# Designing a minibinder against the cyclin-dependent kinases regulatory subunit

The target is the eukaryotic cyclin-dependent kinases regulatory subunit.

Target sequence: MSGTAHNGFYYSRKYYDDVYEYRHVIMPEEMVKKYNFDHLLSEQEWRGLGIQMSQGWVHYDYHKPEPNILMFRRPHDGNIPEDAQ

Starting binder: SKEYEEAKKDMKLEYVAGVDKIKRKNLTPEEREKEILNLLPAVFLPRDPEFYEEKLEKNPEYIEEVANQ

This is the structural model for those sequences.
């Protein structure tokens, strides 16, 4: 339900489909103004911005109307929490 | 307040997740826009009616933009 703020970034709770788990991150407004978001970020790039997540997450898309929202996913092991929608 | 600002971020993130789920369905463009249109009142109308009015009732192109990202 609720996300979590950390160092100016705001992390969503996770949601799932049959293959991936998903999490999205809202970047600080200052940072959006400094960076050119014309490509998907590598792990080194988004960790360098200060985003902190466990291993395996891939930046797979932007929410184009609001490009300060970075969309991440990673494969899951088939265990989906009952309340994770 | 901080609580208010975080609630707005939660609503936006819930919306982004809902749009992403809809876009993964095998829908025609018209069906996708309709499902996105139905999603927005469920997320925003109870909590941020001004955003809902601004984005949907005053800017009908917004739904098409979101659906085609």
């Amino acid at each position: 339900m609720s996300g979590t703020a950390h160092n100016g970034f705001y992390y969503s709770r996770k949601y799932y489909d049959d293959v991936y788990e998903y999490r999205h991150v809202i970047m600080p407004e200052e940072m959006v103004k400094k960076y050119n978001f014309d490509h998907l970020l590598s792990e080194q790039e988004w960790r360098g911005l200060g985003i902190q997540m466990s291993q395996g997450w891939v930046h797979y898309d932007y929410h184009k109307p609001e490009p300060n929202i970075l969309m991440f996913r990673r494969p899951h092991d088939g265990n989906i929490p009952e309340d994770a929608q | 307040s901080k609580e208010y600002e975080e609630a707005k971020k939660d609503m936006k993130l819930e919306y982004v997740a809902g749009v992403d789920k809809i876009k993964r369905k095998n829908l025609t463009p018209e069906e996708r826009e309709k499902e996105i249109l139905n999603l927005l009142p469920a997320v925003f109308l109870p909590r941020d009616p001004e955003f809902y009015e601004e984005k949907l009732e005053k800017n009908p192109e917004y739904i098409e933009e979101v659906a085609n990202q």

All structures and binding effects described here are predicted by computation, and none has been measured.

## 1. K9W, R24M, E65F

In the starting design, the first incumbent, binder Lys9 rests against target Tyr10 and Ile26. Binder Arg24 forms a salt bridge with target Asp17 and leans on target Tyr22, while binder Glu65 has no lasting contact.

The variant is predicted to bind more weakly, with no reliable bound arrangement. Losing the salt bridge or crowding the site with tryptophan could be responsible.

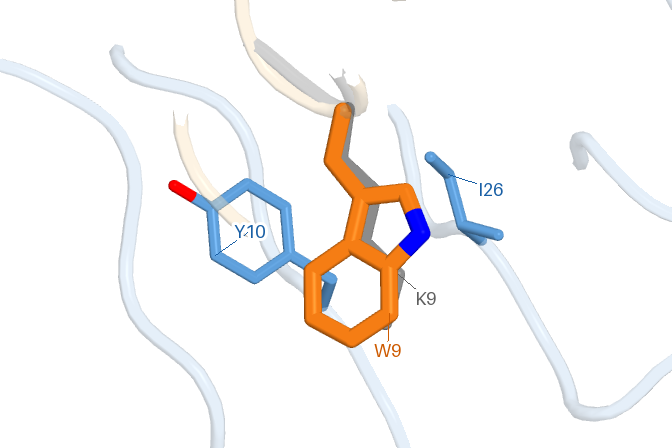
K9W beside target Tyr10 and Ile26, with the old side chain gray, the new one orange and target residues blue. Each close-up shows one of several predicted models, with close polar atoms joined by dashes; the text goes by what most predictions agree on, which may be fewer bonds.

## 2. L13R, D20Y, V66Y

Binder Leu13 sits on target strand residues Tyr10, Ser12, His24 and Ile26. Binder Asp20 hydrogen-bonds to target Tyr15 and Tyr60 and touches Met71, and binder Val66 grazes target His63 and Pro65.

Predicted binding is far weaker, and the binder's placement is uncertain. Arginine probably suits the largely nonpolar patch poorly, and tyrosine may be too large to reproduce the aspartate's bonds.

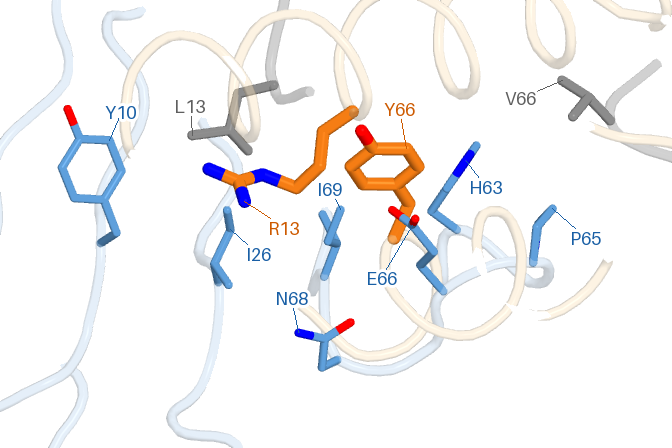
L13R and V66Y overlaid on the earlier pose, near target Tyr10, Ile26, His63 and Pro65.

## 3. R24V, E65F

Valine replaces the binder arginine that reaches target Asp17 and Tyr22, and phenylalanine replaces the binder's unengaged Glu65.

This variant is predicted to bind much more weakly. No dependable complex emerges, plausibly because valine has neither the length nor the charge to pair with the aspartate.

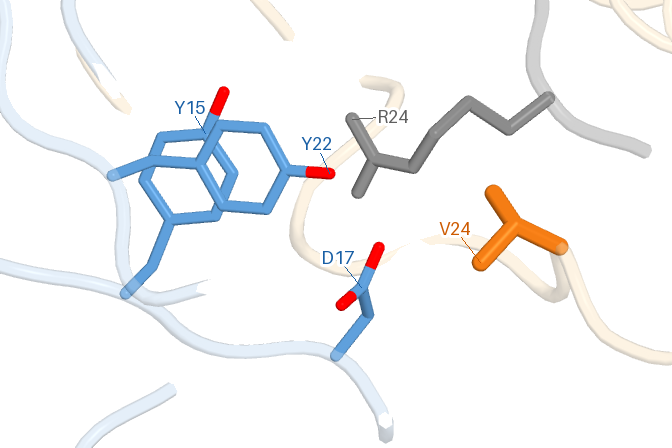
R24V overlaid on the earlier pose, near target Tyr15, Asp17 and Tyr22.

## 4. D20N, E65Q

Two binder acids become amides: Asp20, which bonds to target Tyr15 and Tyr60, and Glu65, which has no steady partner.

Modelled binding weakens, and the new contacts cannot be trusted. Asparagine is about the size of aspartate, so the tyrosine hydroxyls may prefer a charged acceptor, although E65Q could also contribute.

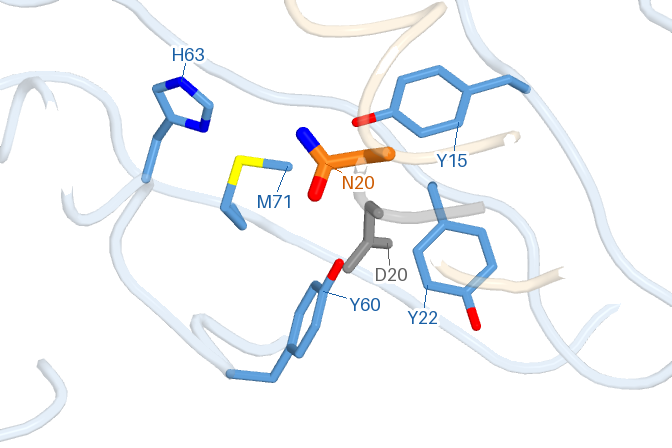
D20N among target Tyr15, Tyr60 and Met71.

## 5. R24L, E65V

Binder Arg24, the partner of target Asp17 and Tyr22, becomes leucine. Binder Glu65, with no regular contact, becomes valine.

The prediction is much weaker binding, without a settled pose. Methionine, valine and leucine all remove the arginine's charge, a likely common cause, though each comes with a change at position 65.

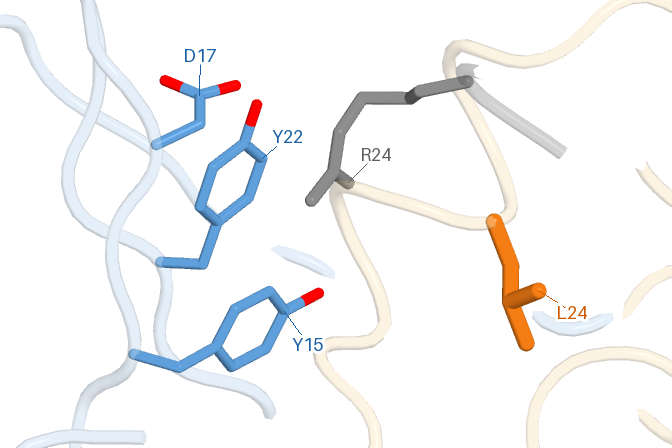
R24L overlaid on the earlier pose, beside target Tyr15, Asp17 and Tyr22.

## 6. E6K, L13A, D20S

All three changes lie on the binder's first helix. Glu6 touches target Tyr10, Leu13 covers the patch around target His24 and Ile26, and Asp20 links target Tyr15 and Tyr60.

The variant is predicted to bind far more weakly and cannot be placed reliably. Alanine and serine are probably too short to maintain the packing and hydrogen bonds.

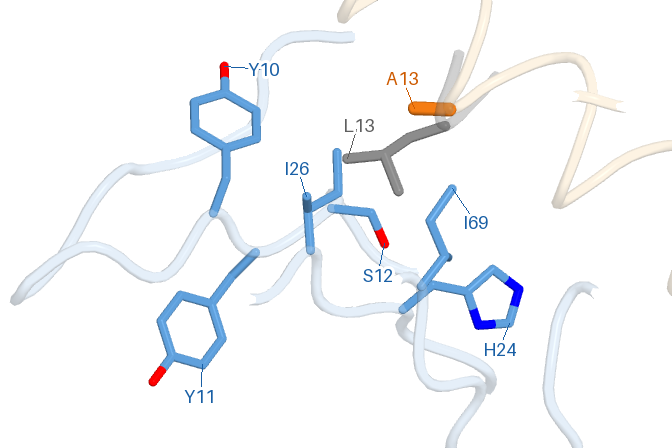
L13A overlaid on the earlier pose, facing target Tyr10, Ser12, His24 and Ile26.

## 7. D10Q, K12N, V16T

Binder Asp10 hydrogen-bonds to target Tyr10 and the Gly3 backbone. Binder Lys12 forms a salt bridge with target Glu66, and binder Val16 nestles among target His63, Ile69 and Met71.

Predicted affinity falls sharply, leaving the geometry unresolved. The loss of charged partners and the arrival of a hydroxyl in a nonpolar contact may both play a part.

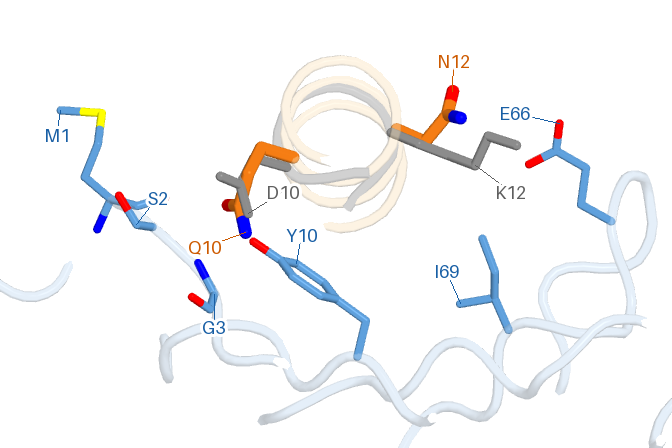
D10Q and K12N overlaid on the earlier pose, near target Gly3, Tyr10, Glu66 and Ile69.

## 8. K12Y, D20W, Q69N

Aromatics replace binder Lys12, paired with target Glu66, and binder Asp20, bonded to target Tyr15 and Tyr60. The binder's terminal Gln69, which hydrogen-bonds to target His63 and the Lys64 backbone, is shortened.

Much weaker binding is predicted, with no trustworthy pose. Tryptophan in the small aspartate's place is a plausible cause, but its effect is not isolated.

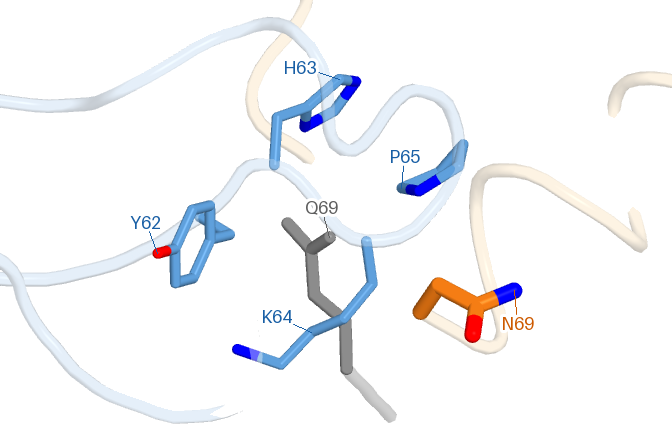
Q69N beside target His63, Lys64 and Pro65.

## 9. Y15F, A42G

The binder's own Tyr15 only brushes target His63, and its Ala42, in the second helix, has no steady contact.

This variant is predicted to bind more tightly and becomes the incumbent. The new side chains add no contacts. Elsewhere, binder Lys23 gains a salt bridge to target Asp61 and binder Glu65 meets target Pro65, while binder Lys12 leaves target Ile69. A small adjustment of the helices may explain the gain.

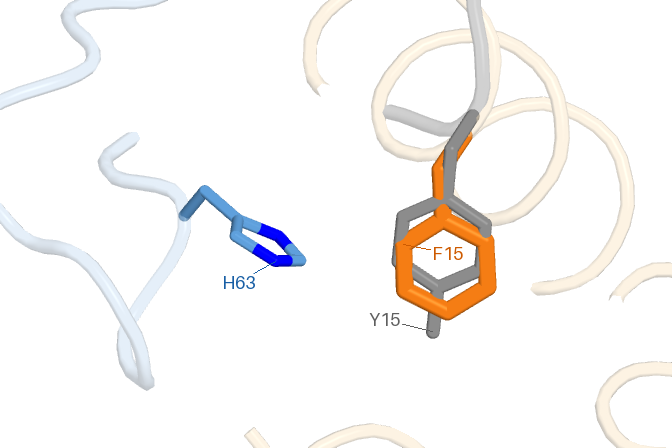
Y15F next to target His63.

## 10. L13V, E65K

Binder Leu13 spans target Tyr10, Ser12, His24 and Ile26, and binder Glu65 now rests on target Pro65.

Binding is predicted to be weaker than the incumbent's. The lysine still touches the proline, but valine reaches only target Ser12 and Ile26, and binder Asp10 loses its bond to target Gly3. Leucine's extra reach appears to matter.

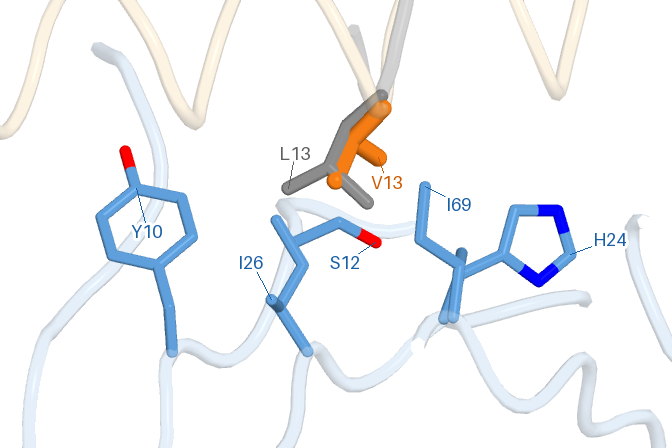
L13V against target Tyr10, Ser12, His24 and Ile26.

## 11. K9N, D10T, F15G

Binder Lys9 lies on target Tyr10 and Ile26, binder Asp10 bonds to target Gly3 and Tyr10, and binder Phe15 skims target His63.

The variant is expected to bind far more weakly, and its position is unclear. The changes may loosen the hold around target Tyr10, while glycine may destabilize the helix.

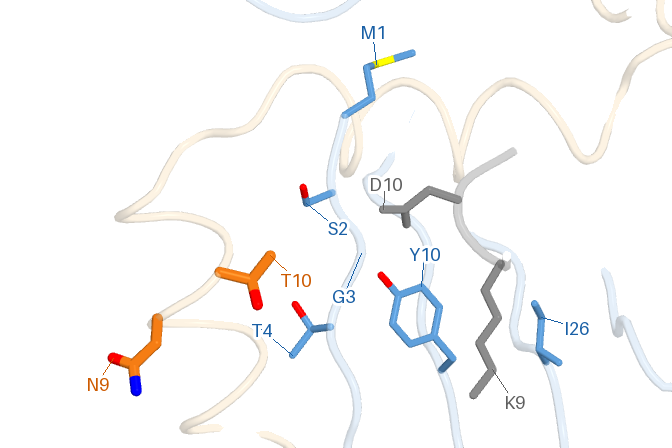
D10T and K9N overlaid on the earlier pose, near target Gly3, Tyr10 and Ile26.

## 12. A7S, E53L

Neither binder Ala7, in the first helix, nor Glu53, in the third, touches the target consistently.

Predicted binding is essentially unchanged, so the incumbent stays. Both replacements remain unengaged, which probably explains the indifference, although binder Val66 loses contact with target Pro65.

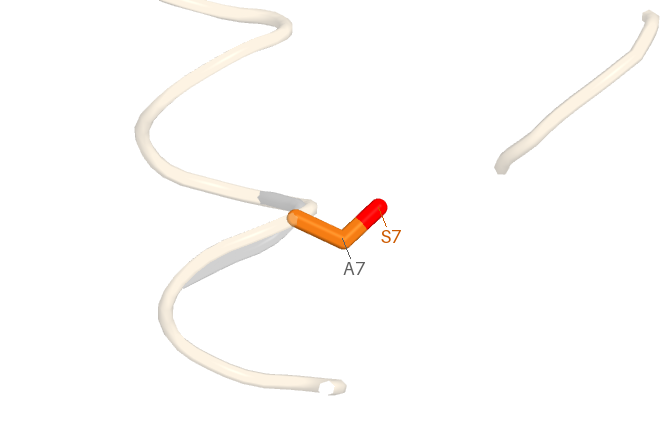
A7S, with no target residue close enough to draw.

## 13. K12T, K21M, Q69N

Binder Lys12 pairs with target Glu66, binder Lys21 lies against target Tyr15, and binder Gln69 bonds to target His63 and Lys64.

The variant is predicted to bind about as tightly as the incumbent and is not adopted. Threonine and methionine make only glancing contacts, and asparagine holds target Lys64 but not His63. The salt bridge to target Asp61 disappears. However, binder Lys55 takes over the pairing with target Glu66 and binder Arg24 gains a hydrogen bond to target Tyr22, which may compensate.

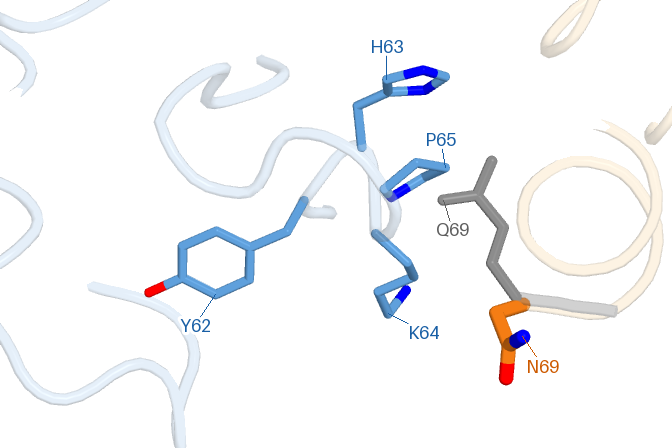
Q69N alongside target His63, Lys64 and Pro65.

## 14. A7S, E33L, K55M

Binder Ala7, Glu33 and Lys55, one in each helix, have no persistent target contacts in the incumbent.

Tighter binding is predicted, and all three changes carry forward. None makes a steady contact, but binder Tyr62 now hydrogen-bonds to target His63 and Glu66. The effect seems indirect, perhaps through the seating of the third helix.

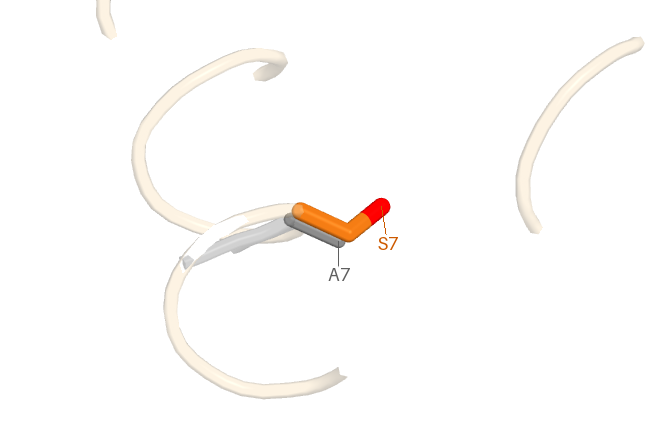
A7S, with no target residue within drawing range.

## 15. P41K, E53K, E61K

Lysines replace binder Pro41 in the second helix and Glu53 and Glu61 in the third, none of which steadily engages the target.

The variant is predicted to bind more tightly and takes over as incumbent. The lysines find no partners, but binder Phe15 and Tyr62 settle against target His63, and binder Val16 reaches target His24. Binder Tyr62 gives up its hydrogen bond to target His63. Target Asp61 loses both its salt bridge with binder Lys23 and its unfavorable closeness to binder Asp20. Removing a helical proline may help, as may added positive charge opposite the target's acids.

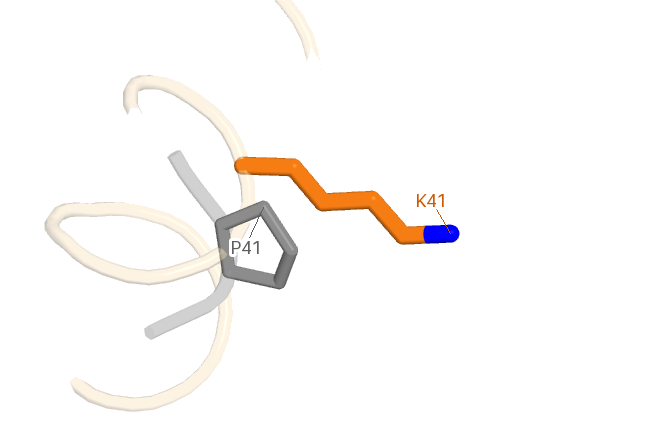
P41K, with no target residue near enough to show.

## 16. R47K, P60K

Binder Arg47 in the second helix and Pro60 in the third both lack stable target contacts.

Modelled binding tightens, making this variant the incumbent. Neither lysine engages the target, but binder Lys58 now lies against target Glu66 and binder Asn59 hydrogen-bonds to target His63. Replacing the proline may let these neighbors reposition, though R47K is not tested separately.

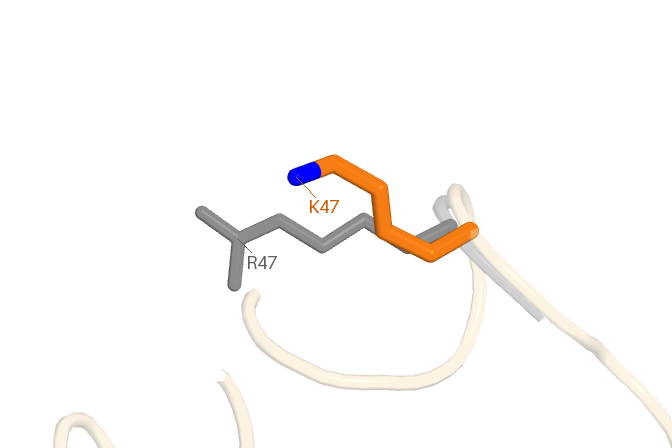
R47K, with no target residue close enough to appear.

## 17. R24P, M55F

Binder Arg24 pairs with target Asp17 and hydrogen-bonds to target Tyr22, despite lying near the target's positive Arg73. Binder Met55 grazes target Glu66.

The variant is predicted to bind far more weakly. The binder shifts, proline makes no lasting contact, and phenylalanine only skims the glutamate. Binder Val16 leaves target Ile69, and binder Asp20 leaves target Met71. Proline probably distorts the first helix as well as removing the salt bridge.

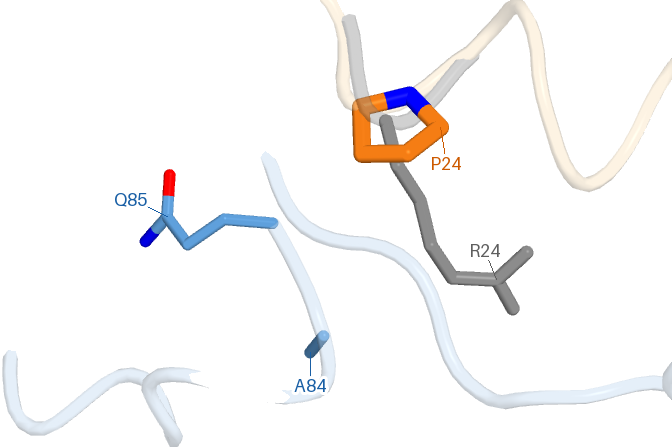
R24P near target Ala84 and Gln85, with the old binder overlaid on the new pose.

## 18. N59D, K61E

Binder Asn59 hydrogen-bonds to target His63 and touches Pro65, while binder Lys61 has no steady partner.

Predicted binding is weaker. The aspartate keeps the proline contact but loses the hydrogen bond. That loss, or extra negative charge near the loop carrying target Glu66, may account for the decline.

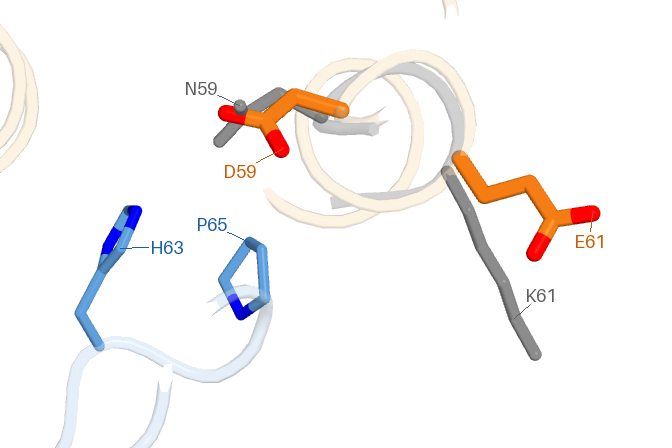
N59D and K61E with target His63 and Pro65.

## 19. E6Y, K12N

Binder Glu6 rests on target Tyr10, and binder Lys12 forms its salt bridge with target Glu66.

Much weaker binding is predicted, and the incumbent stands. Tyrosine adds a contact with target Ala5, but asparagine hardly reaches the glutamate, and binder Asn59 loses its bond to target His63. Target Arg13 gains a salt bridge with binder Glu14 but also approaches binder Lys21. Losing the lysine may be costly here because no new partner for the glutamate appears, unlike in variant 13, though the tyrosine could also be responsible.

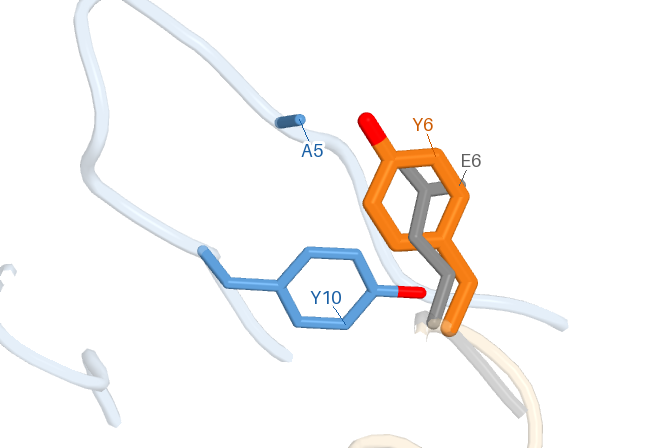
E6Y beside target Ala5 and Tyr10.

## The best design and what the target wants

Variant 16 is the best overall and is predicted to bind far more tightly than the start, with a confidently modelled interface. It carries A7S, Y15F, E33L, P41K, A42G, R47K, E53K, K55M, P60K and E61K.

Final binder: SKEYEESKKDMKLEFVAGVDKIKRKNLTPEERLKEILNLLKGVFLPKDPEFYKEMLEKNKKYIEEVANQ

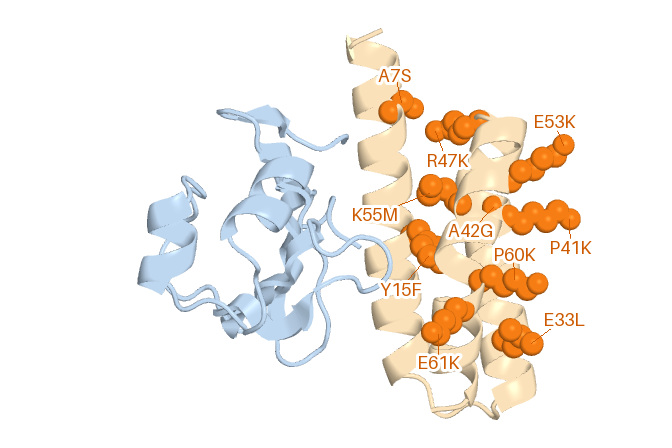
The final complex, with the target pale blue, the binder pale orange and side chains that differ from the start as orange spheres.

The predictions favor preserving the binding face of the first helix. Its nonpolar center is Leu13, on target Tyr10, Ser12, His24 and Ile26, and Val16, on target His24, His63, Ile69 and Met71. Binder Glu6 and Lys9 help cover target Tyr10. Short acids suit binder position 10, bonding to target Gly3 and Tyr10, and position 20, bonding to target Tyr15 and Tyr60. Long positive side chains meet the target's acids: binder Arg24 for target Asp17, and binder Lys12 and Lys58 for target Glu66. On the third helix, neutral Asn59 and aromatic Tyr62 hold the target loop from His63 to Pro65.

Predicted gains come from grouped changes at the edge of the interface or outside it, including lysines in place of helical prolines and glutamates, so no single change earns the credit. The predictions disfavor variants that shrink or charge binder Leu13, replace its Asp10, Asp20 or Arg24, or add acids around its position 59.